Target, glutathione S-transferase: MFQQVPMVEIDGMKLVQTRAILNYIASKYNLYGKDIKERALMTLVILSFRIDMYAEGVFDLGEMIMHLPLCPPAEKDAKLAQIREKTTNRYLPAFEKVLKSHGQDYLVGNRLSRADVHLVELLYYVEEVDPSLLASFPLLKALKSRVSSLPTVKKFLQPGSQRKPLADEKTIEEARRVFKF

Starting design, a 92-residue minibinder: GESRISLKKLLRFMNEFGYGFVAALLEDEDREARIALIRRYAKRFFRNVIVPLFGYPSDAEVTVDREDDDTIVVTIRSPKRTSREIVDLDDN

The two are predicted to dock like this:
């Protein structure tokens, strides 16, 4: 019943709903946002929405890549071509532009957030698909290096660590046995 | 259907389906913050991987509930069937 927020899709990312919310909040707080506490709260809300928006964009592409092992063999080349096209023409350019627009080290608020962590994990899977896909995105490569150097992430990435490549048929078959669905 | 899994084994599957980095980064979070993030990413893992893998409709409802201090339950609901996965949070 209270369905509501209109959606206008722009460049394959779901930015419109979040943008409308951000515009509403900015308008409301401009009307009475003279209190430093209220301005700080508005800033935190806006940053939180941006983090969520970028994470959803990461998951849009990540889901396509994660479904590749489930793809019928006859359709795999077409799916790979689609992934390459969307990676280099839609998703990576959008994130590179975000970093370029503010010149800061991270996607949101000039500090590490889970959006950066998710994006860098995606970039590792993009490299597994095709290492050449990152060639035109120097800011994303720098972000990848920066996040990868964090102590807990670095430990996770070392050889013999918990990080795994994309699921293969053996992993999928094991999941079918373990979950009683 | 219903099954049970340790958190360690669930995180292994999640890692193999692209949900691994957050667990490594969150190593320094307190227990409640870690559980909240486990719930968030388990929900995404079940929705994006388990739902299609087991032939649930793409709009099947996935919820993750904290049952007690040591357990969460992931539930997948659709008109024709419901499945539950019980996750033991502290099973070594």
């Amino acid at each position: 019943m209270f369905q509501q927020v209109p959606m206008v899709e722009i460049d394959g990312m779901k930015l419109v709903q979040t943008r409308a919310i951000l515009n509403y909040i900015a308008s409301k707080y401009n009307l009475y946002g003279k209190d430093i506490k209220e301005r700080a709260l508005m800033t935190l809300v806006i940053l939180s929405f941006r983090i969520d928006m970028y994470a959803e964009g990461v998951f849009d592409l990540g889901e396509m890549i994660m479904h590749l092992p489930l793809c019928p063999p006859a359709e795999k080349d077409a799916k790979l071509a689609q992934i390459r096209e969307k990676t280099t023409n839609r998703y990576l350019p959008a994130f590179e532009k975000v970093l370029k627009s503010h010149g800061q080290d991270y996607l949101v608020g000039n500090r590490l957030s889970r959006a950066d962590v998710h994006l860098v994990e995606l970039l590792y899977y993009v490299e597994e698909v095709d290492p050449s896909l990152l060639a035109s995105f120097p800011l994303l490569k720098a972000l990848k290096s920066r996040v990868s150097s964090l102590p807990t992430v670095k430990k996770f990435l070392q050889p013999g660590s918990q990080r795994k490549p994309l699921a293969d048929e053996k992993t999928i078959e094991e999941a079918r046995r373990v979950f009683k669905f | 259907g219903e099954s049970r899994i340790s958190l360690k084994k669930l995180l292994r599957f999640m890692n193999e389906f692209g949900y691994g980095f957050v667990a490594a980064l969150l190593e320094d979070e307190d227990r409640e913050a870690r559980i909240a993030l486990i719930r968030r990413y388990a929900k995404r893992f079940f929705r994006n991987v388990i739902v299609p893998l087991f032939g649930y409709p793409s709009d099947a409802e996935v919820t993750v509930d904290r049952e007690d201090d040591d357990t969460i339950v992931v539930t997948i609901r659709s008109p024709k069937r419901t499945s539950r996965e019980i996750v033991d949070l502290d099973d070594n």

The site spans several target helices, including Glu56 to His67, Arg114 to Tyr125 and Thr152 to Leu157, then follows a loop into the last helix and ends at Phe181. All structures and binding outcomes here come from computation, not measurement.

## Step 1: Asn15 and Arg44

The binder edits are asparagine 15 to glutamate and arginine 44 to leucine. Asn15 hydrogen-bonds to the target backbone at Gln162 and Lys164, while Arg44 pairs with target Glu56. Predicted binding drops sharply, and no reliable pose emerges. Glutamate cannot donate hydrogen bonds as asparagine does, which may matter, but either edit could be responsible.

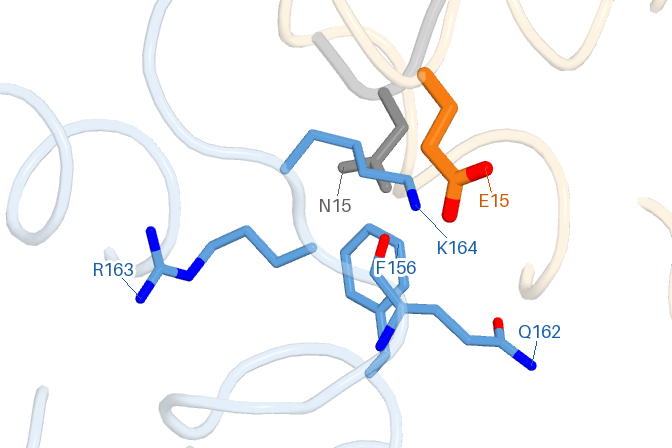
Asparagine 15 (gray) to glutamate (orange), with target Phe156, Gln162, Arg163 and Lys164 (blue). These views use one predicted model apiece and draw its polar contacts as dashes; only those that persist from model to model count as bonds in the text.

## Step 2: Leu53

Leucine 53 to proline alters a third-helix residue that packs against target Arg176 and bonds to it through its backbone. The variant is predicted to bind far less avidly than the running best, still the starting design. Pro53 touches target Leu70 instead, and binder Phe54 loses target Phe179. Proline probably distorts the helix.

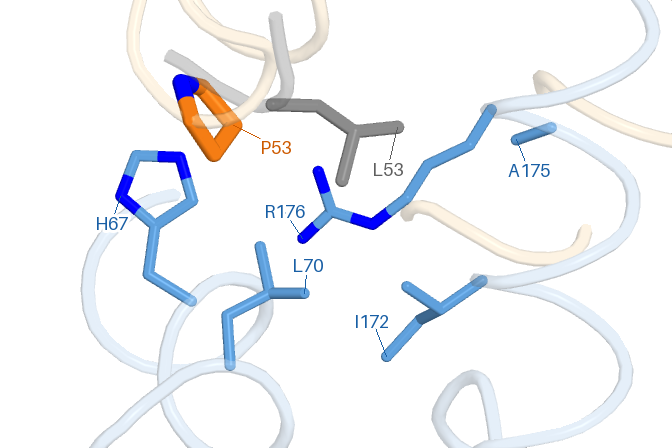
Leucine 53 to proline, with target Leu70 and Arg176.

## Step 3: Phe21

Phenylalanine 21 to isoleucine replaces a ring nestled among target Val117, Val120, Tyr124, Val153, Phe156 and Leu157. This binder is predicted to stick about as well as the running best, which stays. Ile21 retains target Val117, Phe156 and Leu157, apparently enough hydrophobic contact.

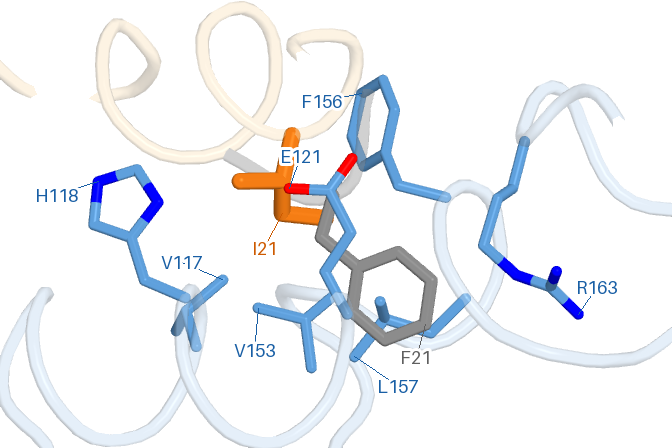
Phenylalanine 21 to isoleucine, with target Val117, Phe156 and Leu157.

## Step 4: Leu53

Leucine 53 to arginine puts a charge where the binder meets target Arg176. The edit is a predicted setback. Arg53 keeps the backbone bond and reaches target His67 and Leu70, but stops packing against Arg176, while binder Asn48 loses its bond to His67. A positive side chain may sit poorly beside the target's arginine.

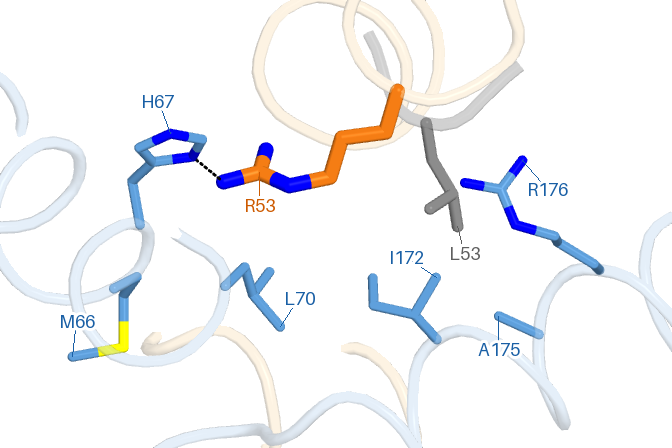
Leucine 53 to arginine, with target His67, Leu70 and Arg176.

## Step 5: Tyr19 and Ser83

Tyrosine 19 to phenylalanine and serine 83 to glycine change residues touching target Met66 and Phe181, respectively. Modelled binding goes up, and both edits are carried forward. The new residues only graze the target, while binder Leu10 gains target Phe179 and binder Pro52 gains target Leu70. These contacts do not clearly explain the gain or assign it to either edit.

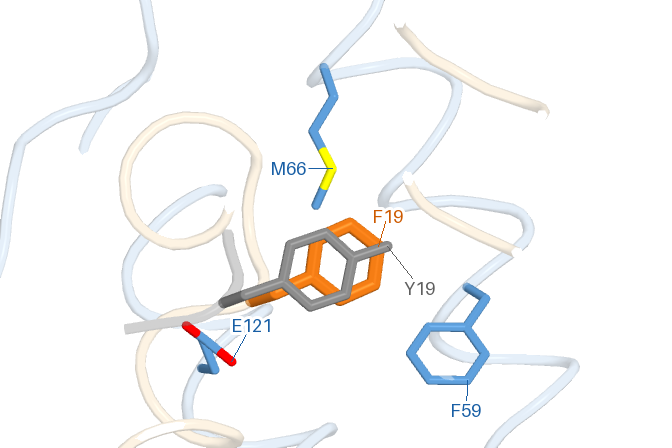
Tyrosine 19 to phenylalanine, with target Phe59, Met66 and Glu121.

## Step 6: Arg44

Arginine 44 to aspartate reverses a charge that now pairs with target Glu56 and Glu63. The variant is predicted to bind more avidly, and becomes the running best. Asp44 forms a salt bridge with target Arg114 instead. With binder Arg40 and Arg47 on neighbouring turns, an acid here may ease the helix's approach to that target arginine.

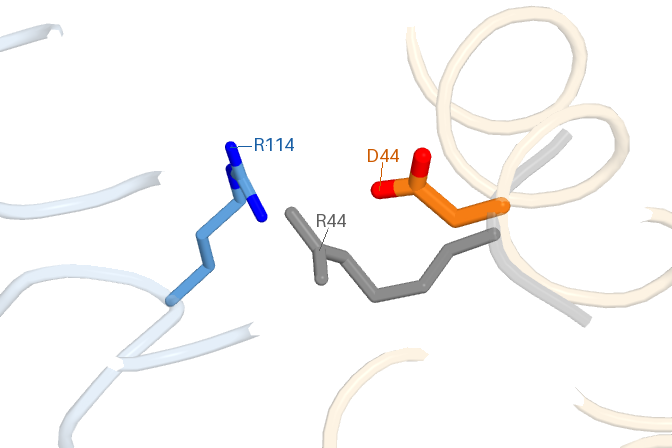
Arginine 44 to aspartate, with target Arg114 and the old binder laid onto the new pose.

## Step 7: Arg47 and Leu53

Arginine 47 to tyrosine comes with leucine 53 to isoleucine. Arg47 brushes target Glu56, and Leu53 now contacts target Met66, His67 and Arg176. The binder is expected to stick about as well as before, and neither edit is kept. Tyr47 finds no stable partner, while Ile53 rests against target Ile172 and Arg176. An aliphatic chain seems to suit position 53 better than proline or arginine.

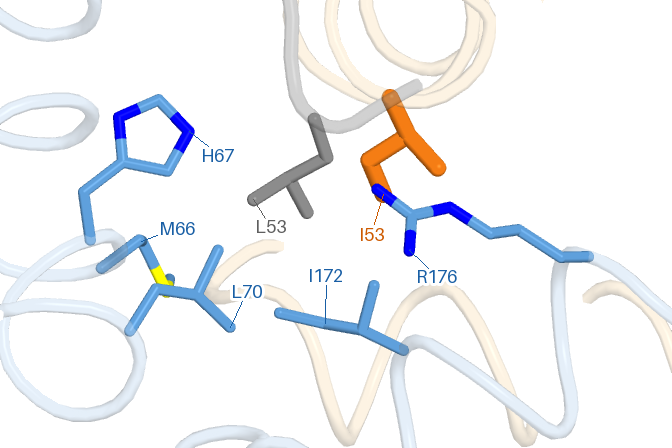
Leucine 53 to isoleucine, with target Met66, His67, Ile172 and Arg176.

## Step 8: Phe13 and Phe21

The edits are phenylalanine 13 to serine and phenylalanine 21 to isoleucine. Phe13 covers target Glu174, Ala175, Val178 and Phe179, and Phe21 fills its hydrophobic pocket. The pair is expected to be a wash and is not kept. Ser13 retains only target Phe179, while Ile21 stays in the pocket. New contacts with target Thr152 may offset the lost packing.

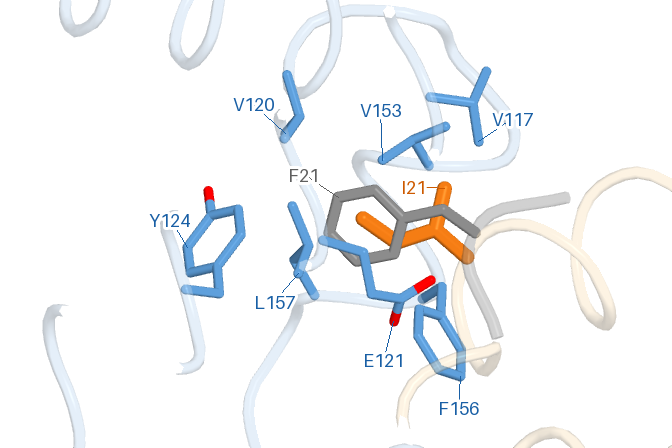
Phenylalanine 21 to isoleucine, with target Val117, Val153 and Phe156.

## Step 9: Gly20 and Val74

Glycine 20 to phenylalanine joins valine 74 to methionine. The Gly20 backbone bonds to target Glu121, and Val74 touches target Phe181. Computed binding falls steeply. Phe20 lies against target Glu121, Tyr124 and Phe156 without that bond, and Met74 makes no lasting target contact. Either the lost bond or a disturbed binder sheet could be the cause.

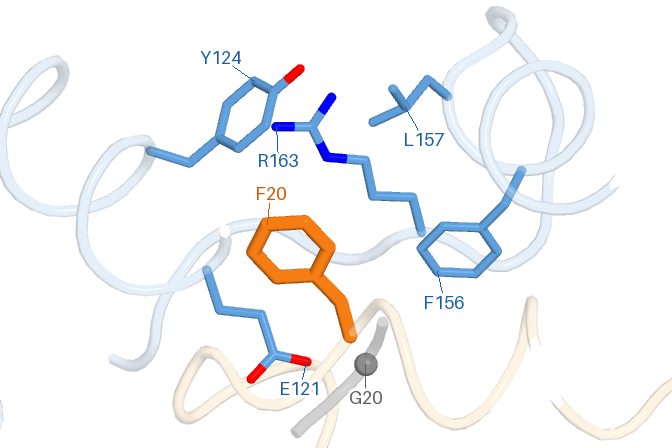
Glycine 20 to phenylalanine, with target Glu121, Tyr124 and Phe156.

## Step 10: Glu2 and Asp28

Glutamate 2 to lysine and aspartate 28 to glutamate change residues that skim the target's tail and Thr152, respectively. The variant is expected to bind about as well as the running best, which stands. Lys2 has no steady partner, while Glu28 bonds to target Thr152 and pairs with Lys155. Such polar contacts may barely repay the cost of displacing water.

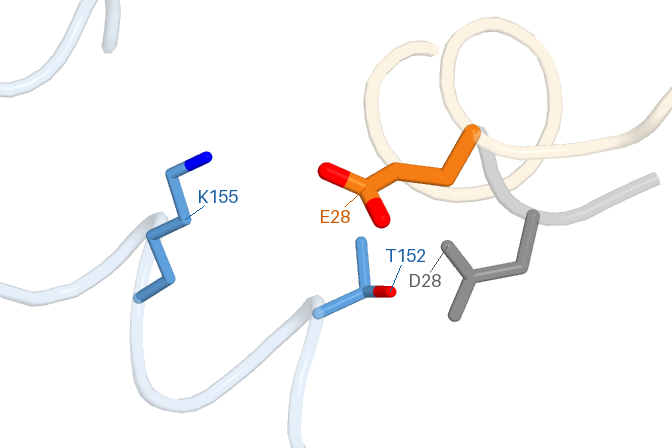
Aspartate 28 to glutamate, with target Thr152 and Lys155.

## Step 11: Phe13 and Gly20

Phenylalanine 13 to leucine accompanies glycine 20 to phenylalanine. The old residues contact the target's last helix and Glu121, respectively. This binder is predicted to stick about as well as the running best and is set aside. Leu13 keeps most of the packing, and Phe20 now preserves the backbone bond. This casts suspicion on Met74 in step 9, though that edit is never tested alone.

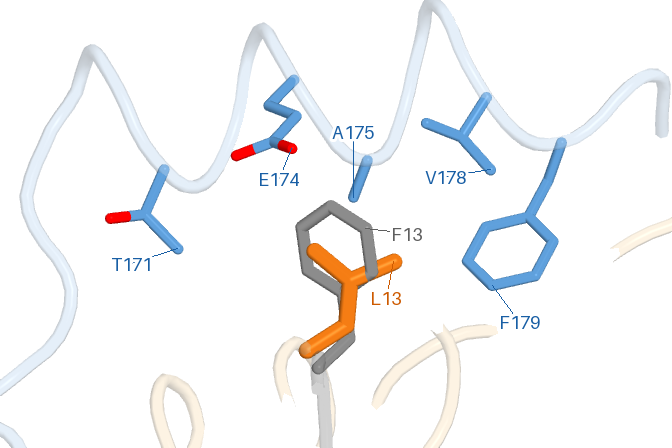
Phenylalanine 13 to leucine, with target Glu174, Val178 and Phe179.

## Step 12: Ser3

Serine 3 to arginine lengthens a first-strand residue touching target Phe181. It is predicted to be a wash and is not adopted. Arg3 adds bonds to the target backbone at Val178 and Lys180, but binder Phe54 loses target Phe179, so gains and losses may cancel.

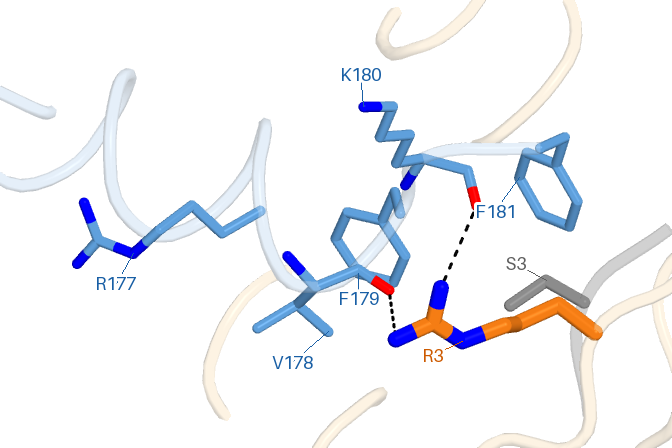
Serine 3 to arginine, with target Val178, Lys180 and Phe181.

## Step 13: Phe21

Phenylalanine 21 to alanine removes the ring from the pocket around target Val117 and Phe156. Predicted binding goes down a long way. Ala21 contacts only target Glu121, and the pose shifts. Since isoleucine is tolerated, the pocket appears to need hydrophobic bulk more than aromaticity.

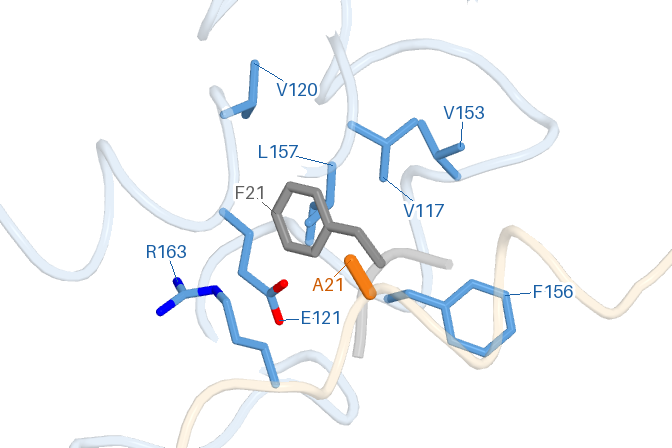
Phenylalanine 21 to alanine, with target Val117, Glu121 and Phe156.

## Step 14: Arg40 and Glu85

Arginine 40 to glutamine and glutamate 85 to tyrosine change residues in the third helix and fourth strand, neither now in steady contact with the target. The variant is predicted to bind more avidly and becomes the running best. Gln40 settles against target Arg114, while Tyr85 packs against target Phe179 and Phe181 and bonds to the Phe179 backbone. Reduced charge repulsion and added aromatic packing may both contribute.

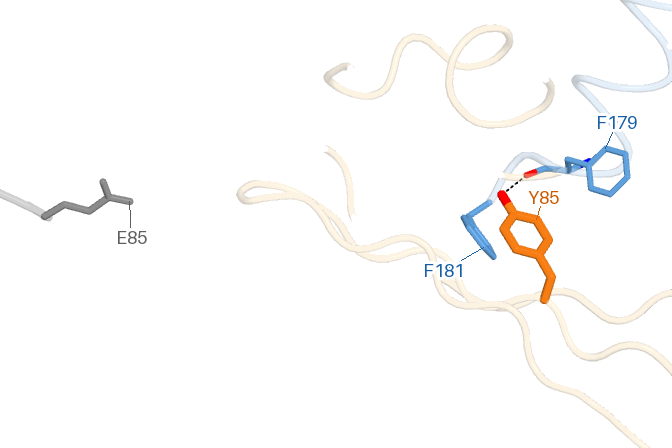
Glutamate 85 to tyrosine, with target Phe179 and Phe181 and the old binder laid onto the new pose.

## Step 15: Phe21 and Asn48

Phenylalanine 21 to isoleucine, in the pocket, is paired with asparagine 48 to histidine, beside target Phe59. The binder is expected to stick about as well as the running best, and neither edit is kept. Ile21 again holds part of the pocket. His48 adds hydrogen bonds to target Glu56 and Glu63 with no evident net benefit.

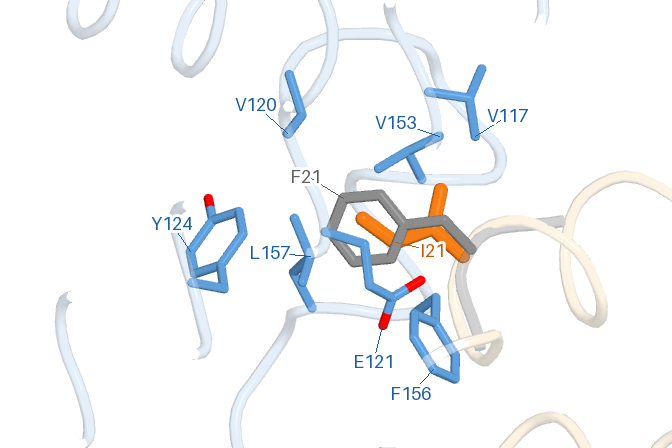
Phenylalanine 21 to isoleucine, with target Val117, Glu121 and Val153.

## Step 16: Ser3

Serine 3 to isoleucine replaces a residue now only brushing target Val178 and Phe181. The edit is modelled as roughly neutral and is not kept. Ile3 meets target Phe179 and Phe181, but perhaps adds little where binder Tyr85 already covers both rings.

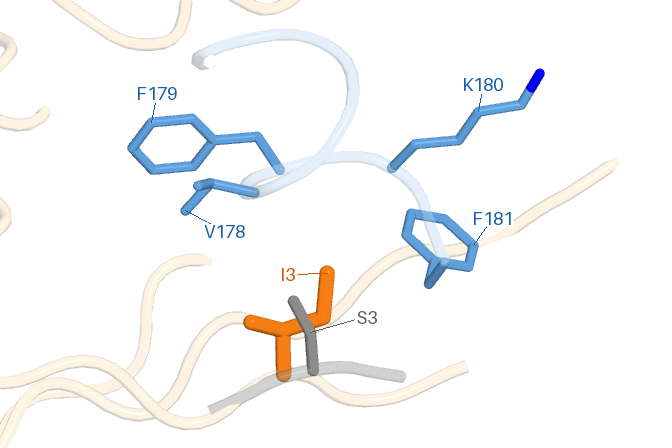
Serine 3 to isoleucine, with target Val178, Phe179 and Phe181.

## Step 17: Phe21 and Phe54

The edits are phenylalanine 21 to isoleucine and phenylalanine 54 to methionine. Phe21 occupies the pocket, and Phe54 lies against target Arg176 and Phe179. Modelled binding goes down. Ile21 keeps much of its packing, and Met54 keeps both partners and adds target Lys180. Isoleucine's earlier tolerance points to the flexible methionine, or the combination, though the contacts show no clear cause.

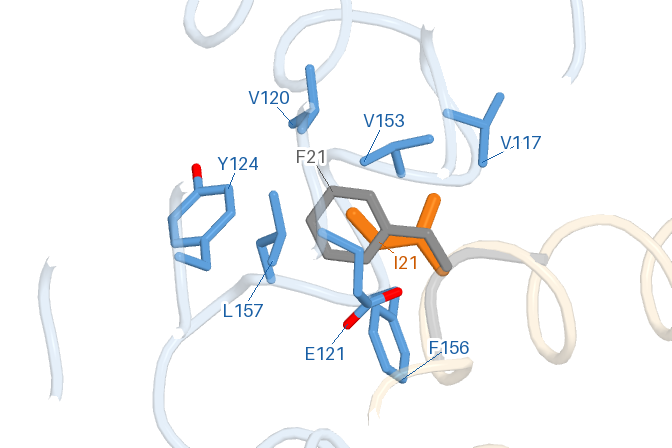
Phenylalanine 21 to isoleucine, with target Val117, Tyr124 and Phe156.

## The overall best

The step 14 design is the best, with predicted binding far above the start. It carries Phe19, Gln40, Asp44, Gly83 and Tyr85.

Final sequence: GESRISLKKLLRFMNEFGFGFVAALLEDEDREARIALIRQYAKDFFRNVIVPLFGYPSDAEVTVDREDDDTIVVTIRSPKRTGRYIVDLDDN

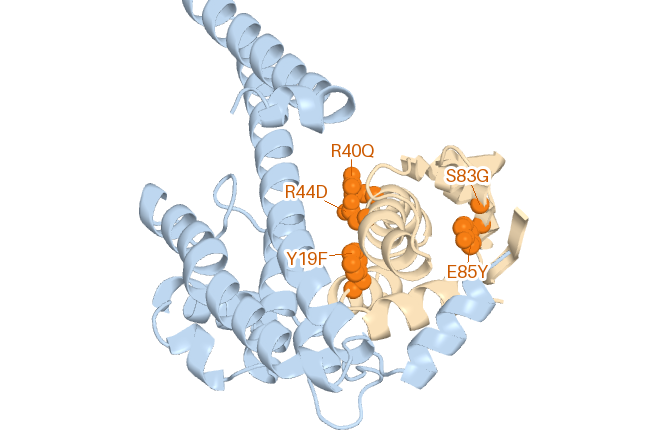
The final complex, with the target pale blue, the binder pale orange and the changed side chains as orange spheres.

## What this target wants

The predictions favor a bulky hydrophobe at binder position 21, phenylalanine or isoleucine, in the pocket around target Val117 and Phe156. Near target Arg114 they favor less positive charge, with aspartate at 44 and possibly glutamine at 40. Around target Phe179 and Phe181, the best design uses aromatic rings at 13, 54 and 85, although 13 tolerates smaller residues in paired edits. Among the gains, only Asp44 is isolated as a cause.

The predictions also favor keeping an aliphatic residue at binder position 53 and, less certainly, Asn15 and Val74. Extra contacts from positions 3, 28 and 48 bring no clear benefit. The clearest things to avoid are alanine at 21 and proline or arginine at 53.